The target is an aldehyde-activating protein from Gammaproteobacteria: MMKGECVCGEVKFTITGDTSQIIVCHCSTCRKATGAGGVPIIIASNQIFHWDSGVDSIRSWDAPVGEWTTNFCTVCGSPLPRANDADSMAIPAGLITLGGDDLKVEHHIYSSDKPAWEEFGDAGMVHPQAFGSGCSER

The starting binder is a 92-residue minibinder: GSRVERVKKMLKKYIEKGNAIIKFMPKGKARNELIVLTNALRSLYIEAEEKGEFDEKKLESILRIVGRLSDAIKEAKELYKDYKKDAKKFLQ

In silico complex, binder last:
């Protein structure tokens, strides 16, 4: 079981089952959406993902180009869990406040878009574009 | 009690409606919002199963989320009516 929240604690959530390991997305949209060199994400089925509080403070925004939707807290601006597909959520791993100590970075995707100053401190598989683009060069 | 059971029946109805239309929607803000709202109602349904009651603040939140979901479903049906013929059949 894992629990997470935004910076102000208005939005809280619980994950009651097994997720993916951590995937770090380095695409330019993820970088701009967070201000980070990449966004560590975990994927959870809708069946194991539960909003505990603060749904009224969740707002969504669609990027005008590309297939990117962000959810954010209207009180503090924190990026929030969002739909990954019809059946699952994409959750910024940095929001986890309880549990998840066994999570590790398993993949880096869109690594060709990473900023030049970013170096990886993990043994995760490196993909220049989406999953399976296959380049492990760093 | 009787009020909690009526609320649980309403939650189940809207969870089923949300899940049905989501399957036929394209990726984007509208589908993401339906998923957020449907997940929120499912979380509230589970809480009702475990606790057997709602305080007044929680009931107000339920009614707001149901209203938002109902409006989002109506909007989705109008935007995607030809694409969603099968979804309309299941949402009646």

The site is largely made of the target's strands, including Phe49 to Asp52, Ile58 to Asp62, Thr69, Asn71 and Ala83, with helical Asn46 and loop residues Val55, Asp56 and Ala86 alongside. The binder meets it mainly with its second helix, helped by its third. All structures and binding effects here are model predictions, and experiments might show otherwise.

Each trial alters the best design so far and is compared with it. Changed residues always belong to the binder, and the partners they touch to the target.

The first trial changes glutamate 33 to leucine, asparagine 39 to tyrosine, arginine 42 to leucine and arginine 64 to glutamine. Glu33 rests on Ser60, Asn39 rests on Asn46, and Arg64 forms a salt bridge with Asp56. Arg42 hydrogen-bonds to His50 and the backbone of Asn46 and Phe49. Do these changes weaken binding?

Prediction: Yes, greatly. No reliable bound arrangement emerges. Losing both arginines' polar contacts may be responsible, but the changes cannot be separated.

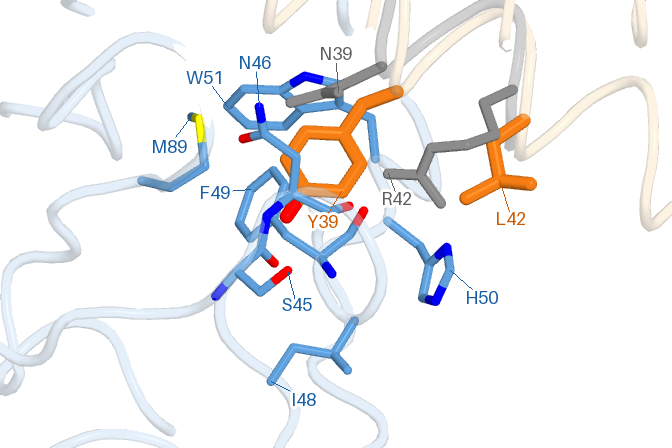
Asparagine 39 to tyrosine and arginine 42 to leucine, overlaid on the earlier pose near Asn46, Phe49 and His50, with old side chains gray, new ones orange and target residues blue. Only one of the repeated predictions is pictured each time, with dashes for its possible hydrogen bonds; the text follows the consensus of the predictions, so the two can differ.

Next come asparagine 39 to aspartate and isoleucine 46 to leucine. Asn39 lies against the target's Asn46, while the binder's Ile46 only grazes His50. Is this variant worse at binding?

Prediction: Yes, much worse, with no dependable placement. Both shapes change little, so the new charge at 39 is a suspect, though it is not tested alone.

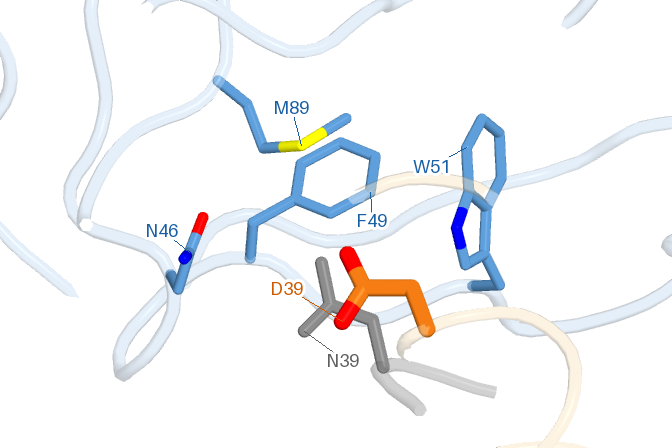
Asparagine 39 to aspartate, near Asn46, Phe49 and Trp51.

Gly28, in a loop, brushes Asp62 and Thr69. Is glycine 28 to alanine expected to raise or lower affinity?

Prediction: Neither, and Gly28 stays. Ala28 skims Glu67. The binder's Arg68 gains a hydrogen bond to Val55's backbone but nears the like-charged Arg59, while Lys29 loses contacts with Ser60 and Asp62. Gains and losses may cancel.

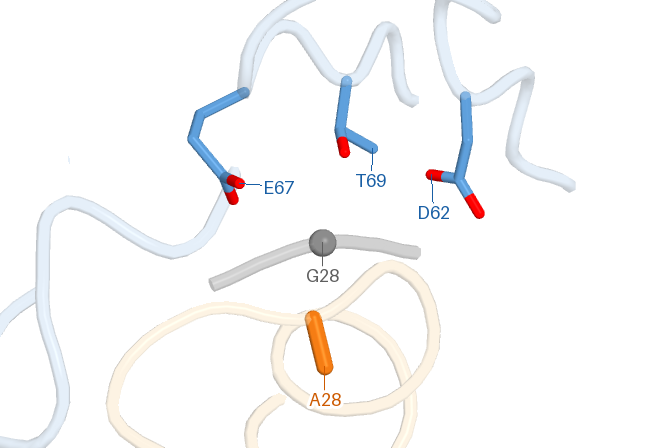
Glycine 28 to alanine, near Asp62, Glu67 and Thr69.

Now take lysine 29 to aspartate, arginine 31 to phenylalanine, isoleucine 35 to arginine and alanine 40 to glutamine. Lys29 lies across Ser60 and Asp62, Arg31 lightly touches Asp85 and Ala86, Ile35 contacts Ala86, and Ala40 meets Val55. Does this set weaken binding?

Prediction: Yes, severely, and the binder finds no convincing position. Asp29 might repel Asp62, and the longer polar side chains at 35 and 40 might disrupt nonpolar contacts.

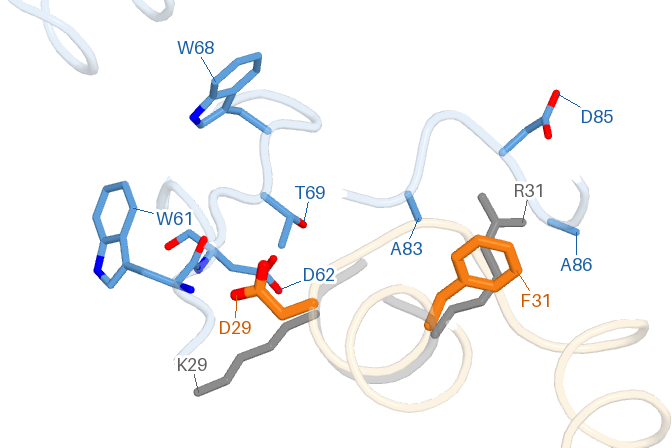
Lysine 29 to aspartate and arginine 31 to phenylalanine, overlaid on the earlier pose near Asp62, Asp85 and Ala86.

Consider isoleucine 35 to methionine, valine 36 to alanine, isoleucine 65 to leucine and arginine 68 to isoleucine. The original residues contact Ala86, Trp51, Val55 and Asp56 respectively, the last through a salt bridge. Is this variant a poorer binder?

Prediction: Yes, far poorer. The complex is no longer modelled with confidence. Three nonpolar contacts are reshaped and a charge pair is removed, so the cause is unclear.

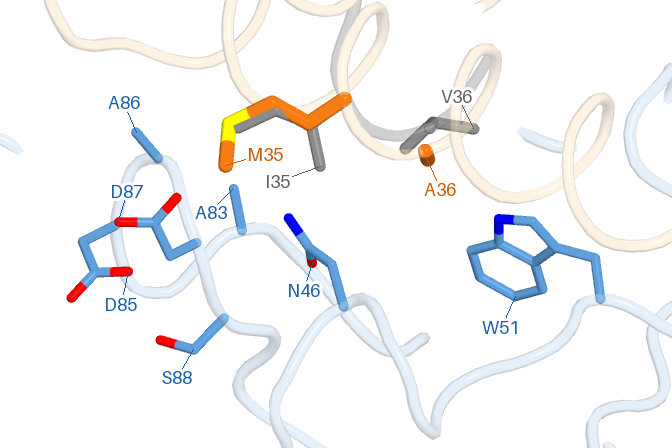
Isoleucine 35 to methionine and valine 36 to alanine, overlaid on the earlier pose near Trp51 and Ala86.

Val36 presses its side chain against Trp51 and hydrogen-bonds to it through the binder's backbone. Should valine 36 to alanine, on its own, enhance or reduce affinity?

Prediction: It should reduce it sharply, leaving no trustworthy pose. Alanine has the same backbone, so the likely loss is valine's two methyl groups against the tryptophan ring. This change could by itself account for the previous result.

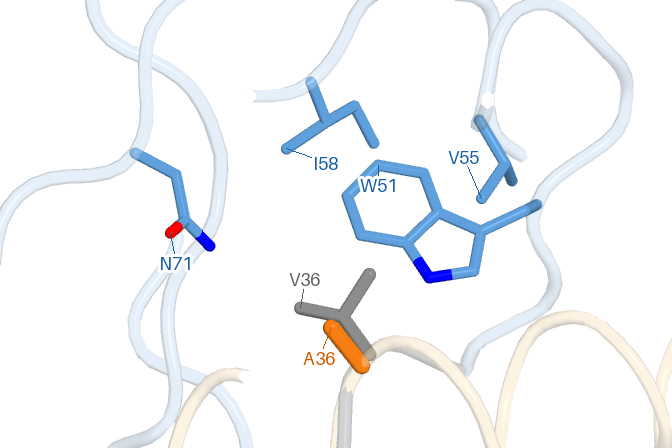
Valine 36 to alanine, overlaid on the earlier pose near Trp51, Val55 and Ile58.

The next trial pairs arginine 42 to methionine with serine 43 to threonine. Arg42 bonds to His50 and the target's backbone, while Ser43 sits against His50 and bonds to Trp51's backbone. Does the pair weaken binding?

Prediction: Yes, markedly, and the docking becomes uncertain. Methionine cannot donate arginine's hydrogen bonds, and threonine's extra methyl may crowd the strand.

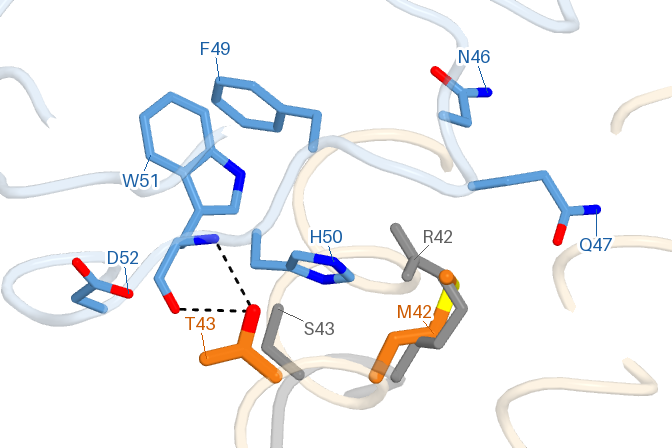
Arginine 42 to methionine and serine 43 to threonine, near Asn46, Phe49, His50 and Trp51.

Now try lysine 29 to serine, isoleucine 35 to tyrosine, valine 36 to isoleucine and arginine 42 to serine. The old residues touch, in order, Ser60 and Asp62, Ala86, Trp51, and the stretch from Asn46 to His50. Does this variant bind less well?

Prediction: Yes, far less well, with no settled arrangement. Serine is probably too short to replace either long side chain, while positions 35 and 36 gain bulk that may not fit.

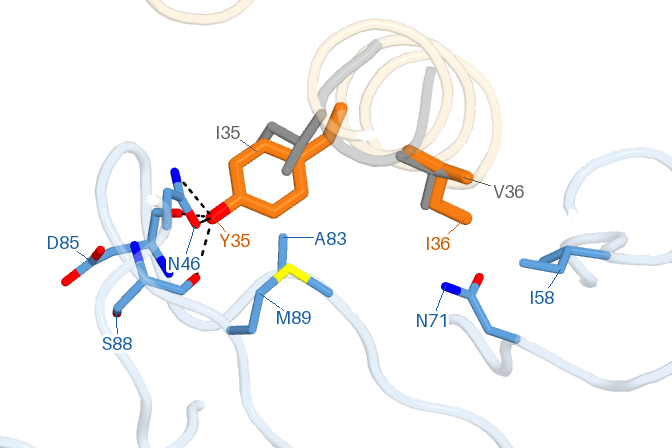
Isoleucine 35 to tyrosine and valine 36 to isoleucine, near Asn46, Ile58, Asn71 and Ala83.

Glu33 leans on Ser60, and Ser43 bonds to the backbone of Trp51. Are glutamate 33 to glutamine and serine 43 to methionine expected to help or harm affinity?

Prediction: They harm it badly, and no clear pose remains. Methionine adds length and removes the hydroxyl at 43, a plausible cause, although the lost charge at 33 could also matter.

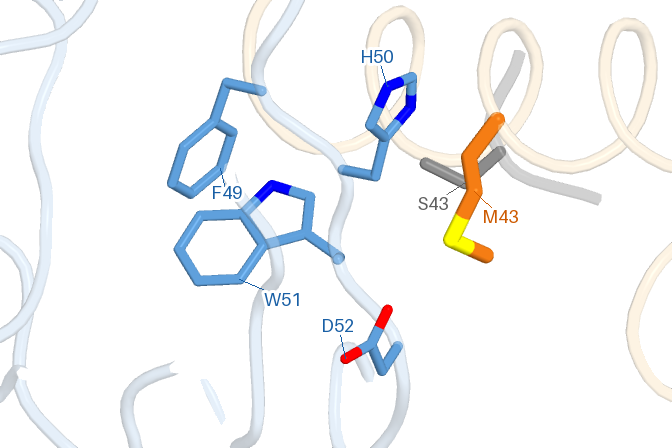
Serine 43 to methionine, near His50, Trp51 and Asp52.

Next are lysine 23 to arginine and isoleucine 35 to valine. Lys23 has no lasting partner, and Ile35 rests on Ala86. Do they weaken binding?

Prediction: No, they strengthen it, and both are carried forward. Arg23 forms a salt bridge with Asp87, and Val35 settles against Ala83. The new charge pair, a closer fit of the smaller side chain, or both could explain the gain.

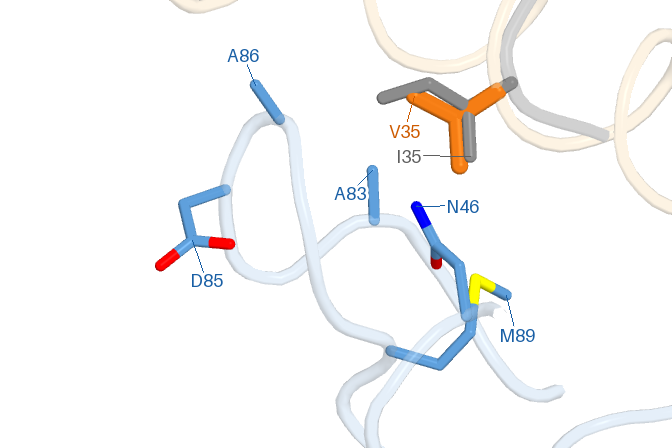
Isoleucine 35 to valine, near Ala83, Asp85 and Ala86.

Take lysine 29 to arginine, asparagine 39 to alanine, arginine 42 to tryptophan and arginine 64 to alanine. Lys29 lies on Ser60 and Asp62, Asn39 now hydrogen-bonds to Asn46, Arg42 holds the backbone of Asn46 and Phe49, and Arg64 pairs with Asp56. Is this variant worse than the best design so far?

Prediction: Yes, by a wide margin, and it cannot be placed reliably. Giving up polar contacts at three positions probably costs too much.

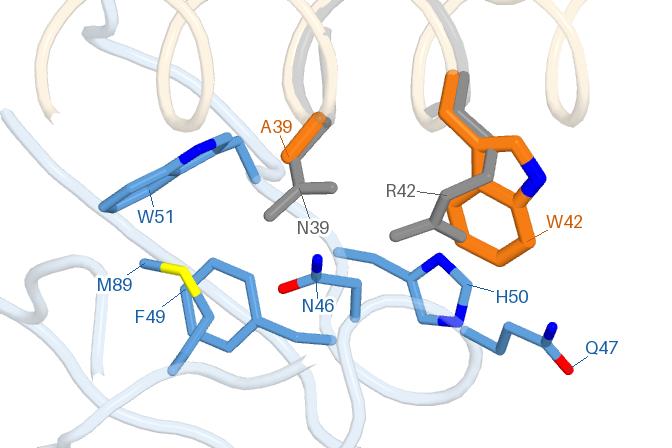
Arginine 42 to tryptophan and asparagine 39 to alanine, overlaid on the earlier pose near Asn46, Phe49 and His50.

Lys84, in the binder's fourth helix, makes no regular contact with the target. Is lysine 84 to glutamate expected to enhance or reduce affinity?

Prediction: Neither, so Lys84 remains. Glu84 also finds no partner, and the reversed charge is presumably too distant to matter.

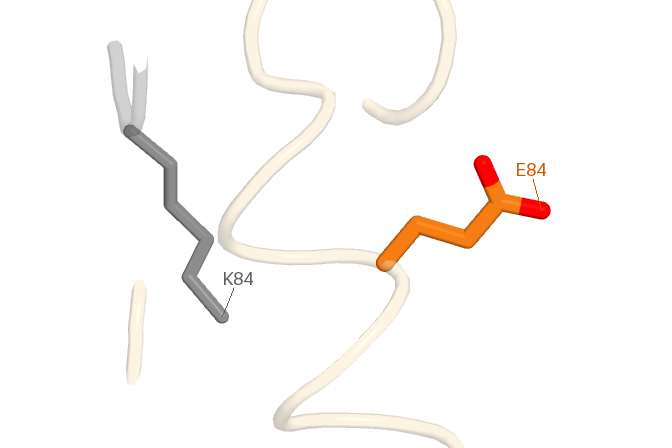
Lysine 84 to glutamate, with the old binder overlaid on the new pose and no target residue close enough to draw.

Now come alanine 30 to leucine, arginine 31 to glutamine, glycine 67 to alanine and lysine 81 to proline. Only Arg31 has a steady partner, Asp85. Do these changes weaken binding?

Prediction: No, they strengthen it, and all are kept. Gln31 just brushes Asp85 and Ala86, and the other three still lack stable contacts. The binder's Arg68 gains a bond to Val55's backbone, while Arg23 loses its salt bridge. These contacts hardly explain the gain. Alanine in a helix and proline in a loop may stiffen the binder.

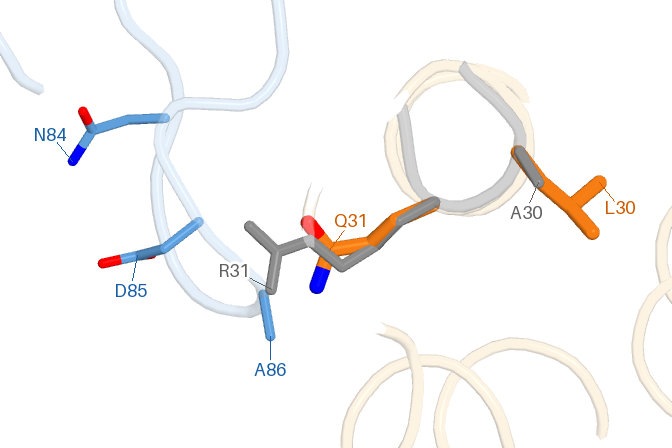
Arginine 31 to glutamine and alanine 30 to leucine, near Asn84, Asp85 and Ala86.

Consider serine 43 to tyrosine with serine 61 to valine. Ser43 bonds to Trp51's backbone, and the binder's Ser61 grazes Asp56. Is this variant a weaker binder?

Prediction: Yes, much weaker, with no credible pose. Every larger residue tried at 43 accompanies a steep drop, which suggests limited room, though none is tested alone.

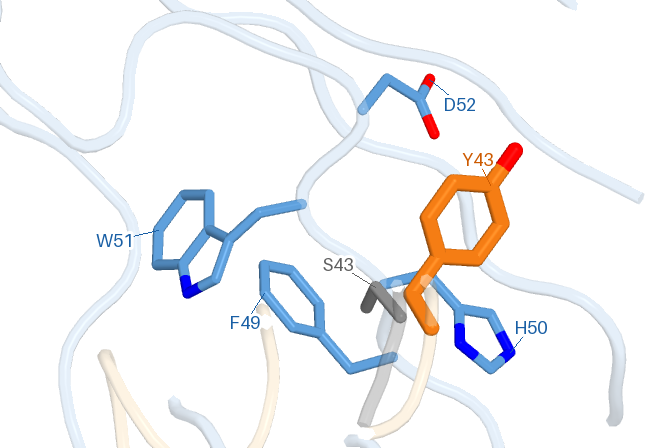
Serine 43 to tyrosine, near His50, Trp51 and Asp52.

The next changes are lysine 29 to arginine, asparagine 32 to phenylalanine, isoleucine 46 to histidine and arginine 68 to lysine. Lys29 touches Ser60, Asp62 and Thr69, and Asn32 hydrogen-bonds to Ser60, Asn71 and Ala83's backbone. Ile46 skims His50, while Arg68 engages Val55 and Asp56. Should affinity rise or fall?

Prediction: It should fall steeply, and the binder's position becomes doubtful. Phenylalanine cannot make the amide's hydrogen bonds at 32, making it the leading suspect among several.

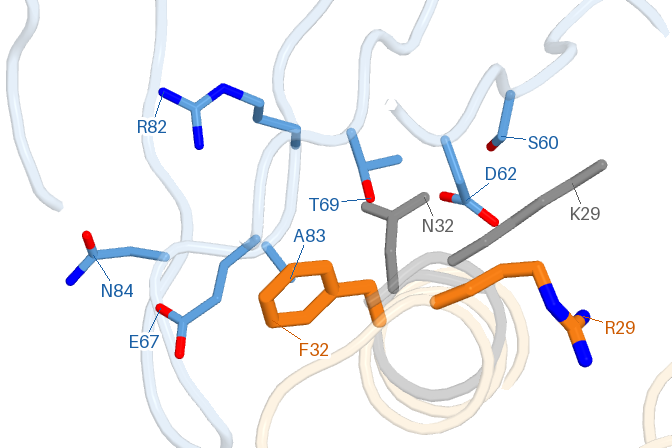
Asparagine 32 to phenylalanine and lysine 29 to arginine, near Ser60, Asp62, Thr69 and Ala83.

Lys29 lies on Ser60 and Asp62, with its backbone bonded to Thr69, and Arg42 grips the backbone of Asn46 and Phe49. Do lysine 29 to glycine and arginine 42 to leucine weaken binding?

Prediction: Yes, greatly, although a pose survives. Gly29 keeps only the backbone bond, Leu42 has no stable contact, and the binder's Arg68 loses its salt bridge to Asp56. Both long side chains may contribute, but their shares are unknown.

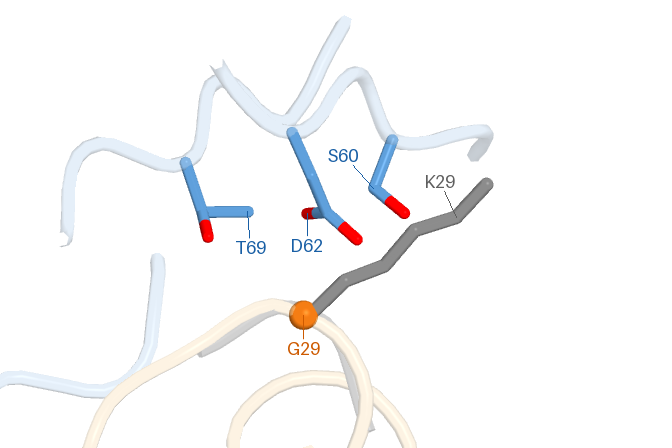
Lysine 29 to glycine, near Ser60, Asp62 and Thr69.

By this point Glu33 has no steady contact with the target. Is the glutamate 33 to aspartate variant worse at binding?

Prediction: No, it is better, and the change is kept. Asp33 hydrogen-bonds to Ser60, as the binder's Lys29 now does too, although Arg68 loses its bridge to Asp56. The shorter side chain seems to hold the same charge in a better place to meet the serine's hydroxyl.

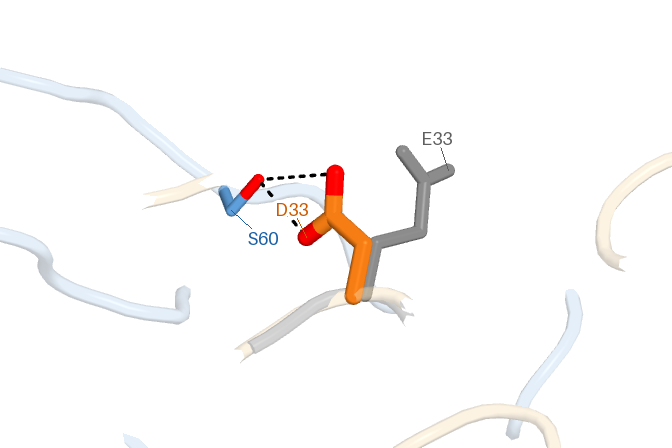
Glutamate 33 to aspartate, beside Ser60.

Now take lysine 27 to threonine, glycine 28 to tyrosine, asparagine 32 to methionine and arginine 42 to histidine. Lys27 touches Asp85 and bonds to Asn84's backbone, and Gly28 brushes Asp62 and Thr69. Asn32 bonds to Asn71 and Ala83, and Arg42 to Asn46 and Phe49. Is this expected to enhance or reduce affinity?

Prediction: It is expected to reduce it heavily, leaving no well-defined complex. Three hydrogen-bonding side chains are replaced at once, and tyrosine may also crowd the loop.

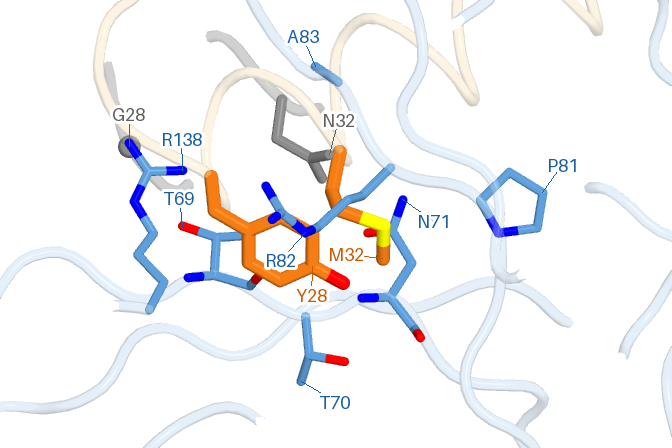
Asparagine 32 to methionine and glycine 28 to tyrosine, overlaid on the earlier pose near Thr69, Asn71 and Ala83.

Glu16, in the first helix, has no consistent partner on the target. Does glutamate 16 to alanine weaken binding?

Prediction: No, binding looks unaffected, and Glu16 stays. Ala16 is likewise out of contact. The binder's Val36 picks up a contact with Ile58, to no evident benefit.

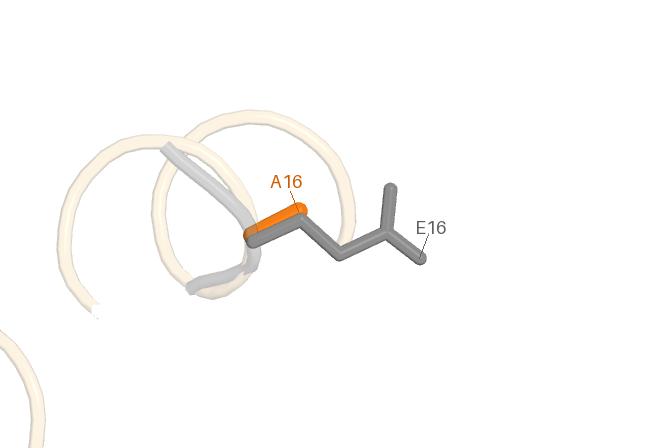
Glutamate 16 to alanine, with no target residue close enough to draw.

The best design overall carries Arg23, Leu30, Gln31, Asp33, Val35, Ala67 and Pro81. It has a confidently modelled interface and is predicted to bind far better than the start: GSRVERVKKMLKKYIEKGNAIIRFMPKGKLQNDLVVLTNALRSLYIEAEEKGEFDEKKLESILRIVARLSDAIKEAKELYPDYKKDAKKFLQ

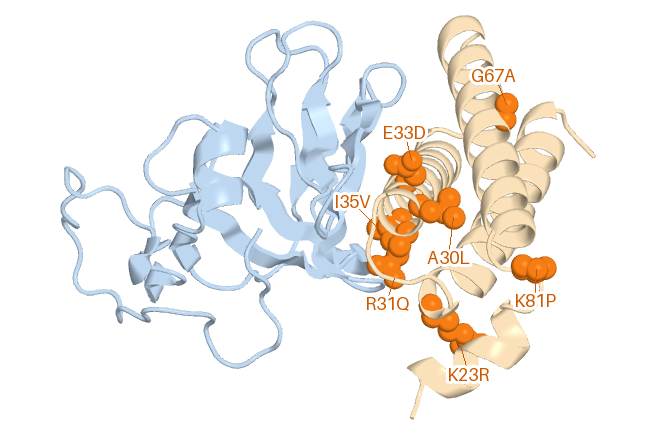
The final complex, with the target pale blue, the binder pale orange and side chains that differ from the start as orange spheres.

What, then, does this target want? The predictions favor a second helix that combines compact nonpolar contacts with well-placed hydrogen bonds. The evidence from single changes is clearest for Val36 against Trp51 and for the short, acidic Asp33 at Ser60.

Combined changes, which are less conclusive, support Lys29 across Ser60 and Asp62, a small nonpolar Val35 on Ala83 and Ala86, and amides at 32 and 39 for Asn71 and Asn46. They also favor a long hydrogen-bond donor, Arg42, and a small hydroxyl, Ser43, facing the target's backbone. Around this core, the binder's Ala40 and Ile65 cover Val55, while its Ser61 and Arg64 engage Asp56.

The predictions argue against shrinking Val36, enlarging Ser43, and replacing Asn32, Asn39 or Arg42. The changes tried at the outlying positions 16 and 84 make little difference.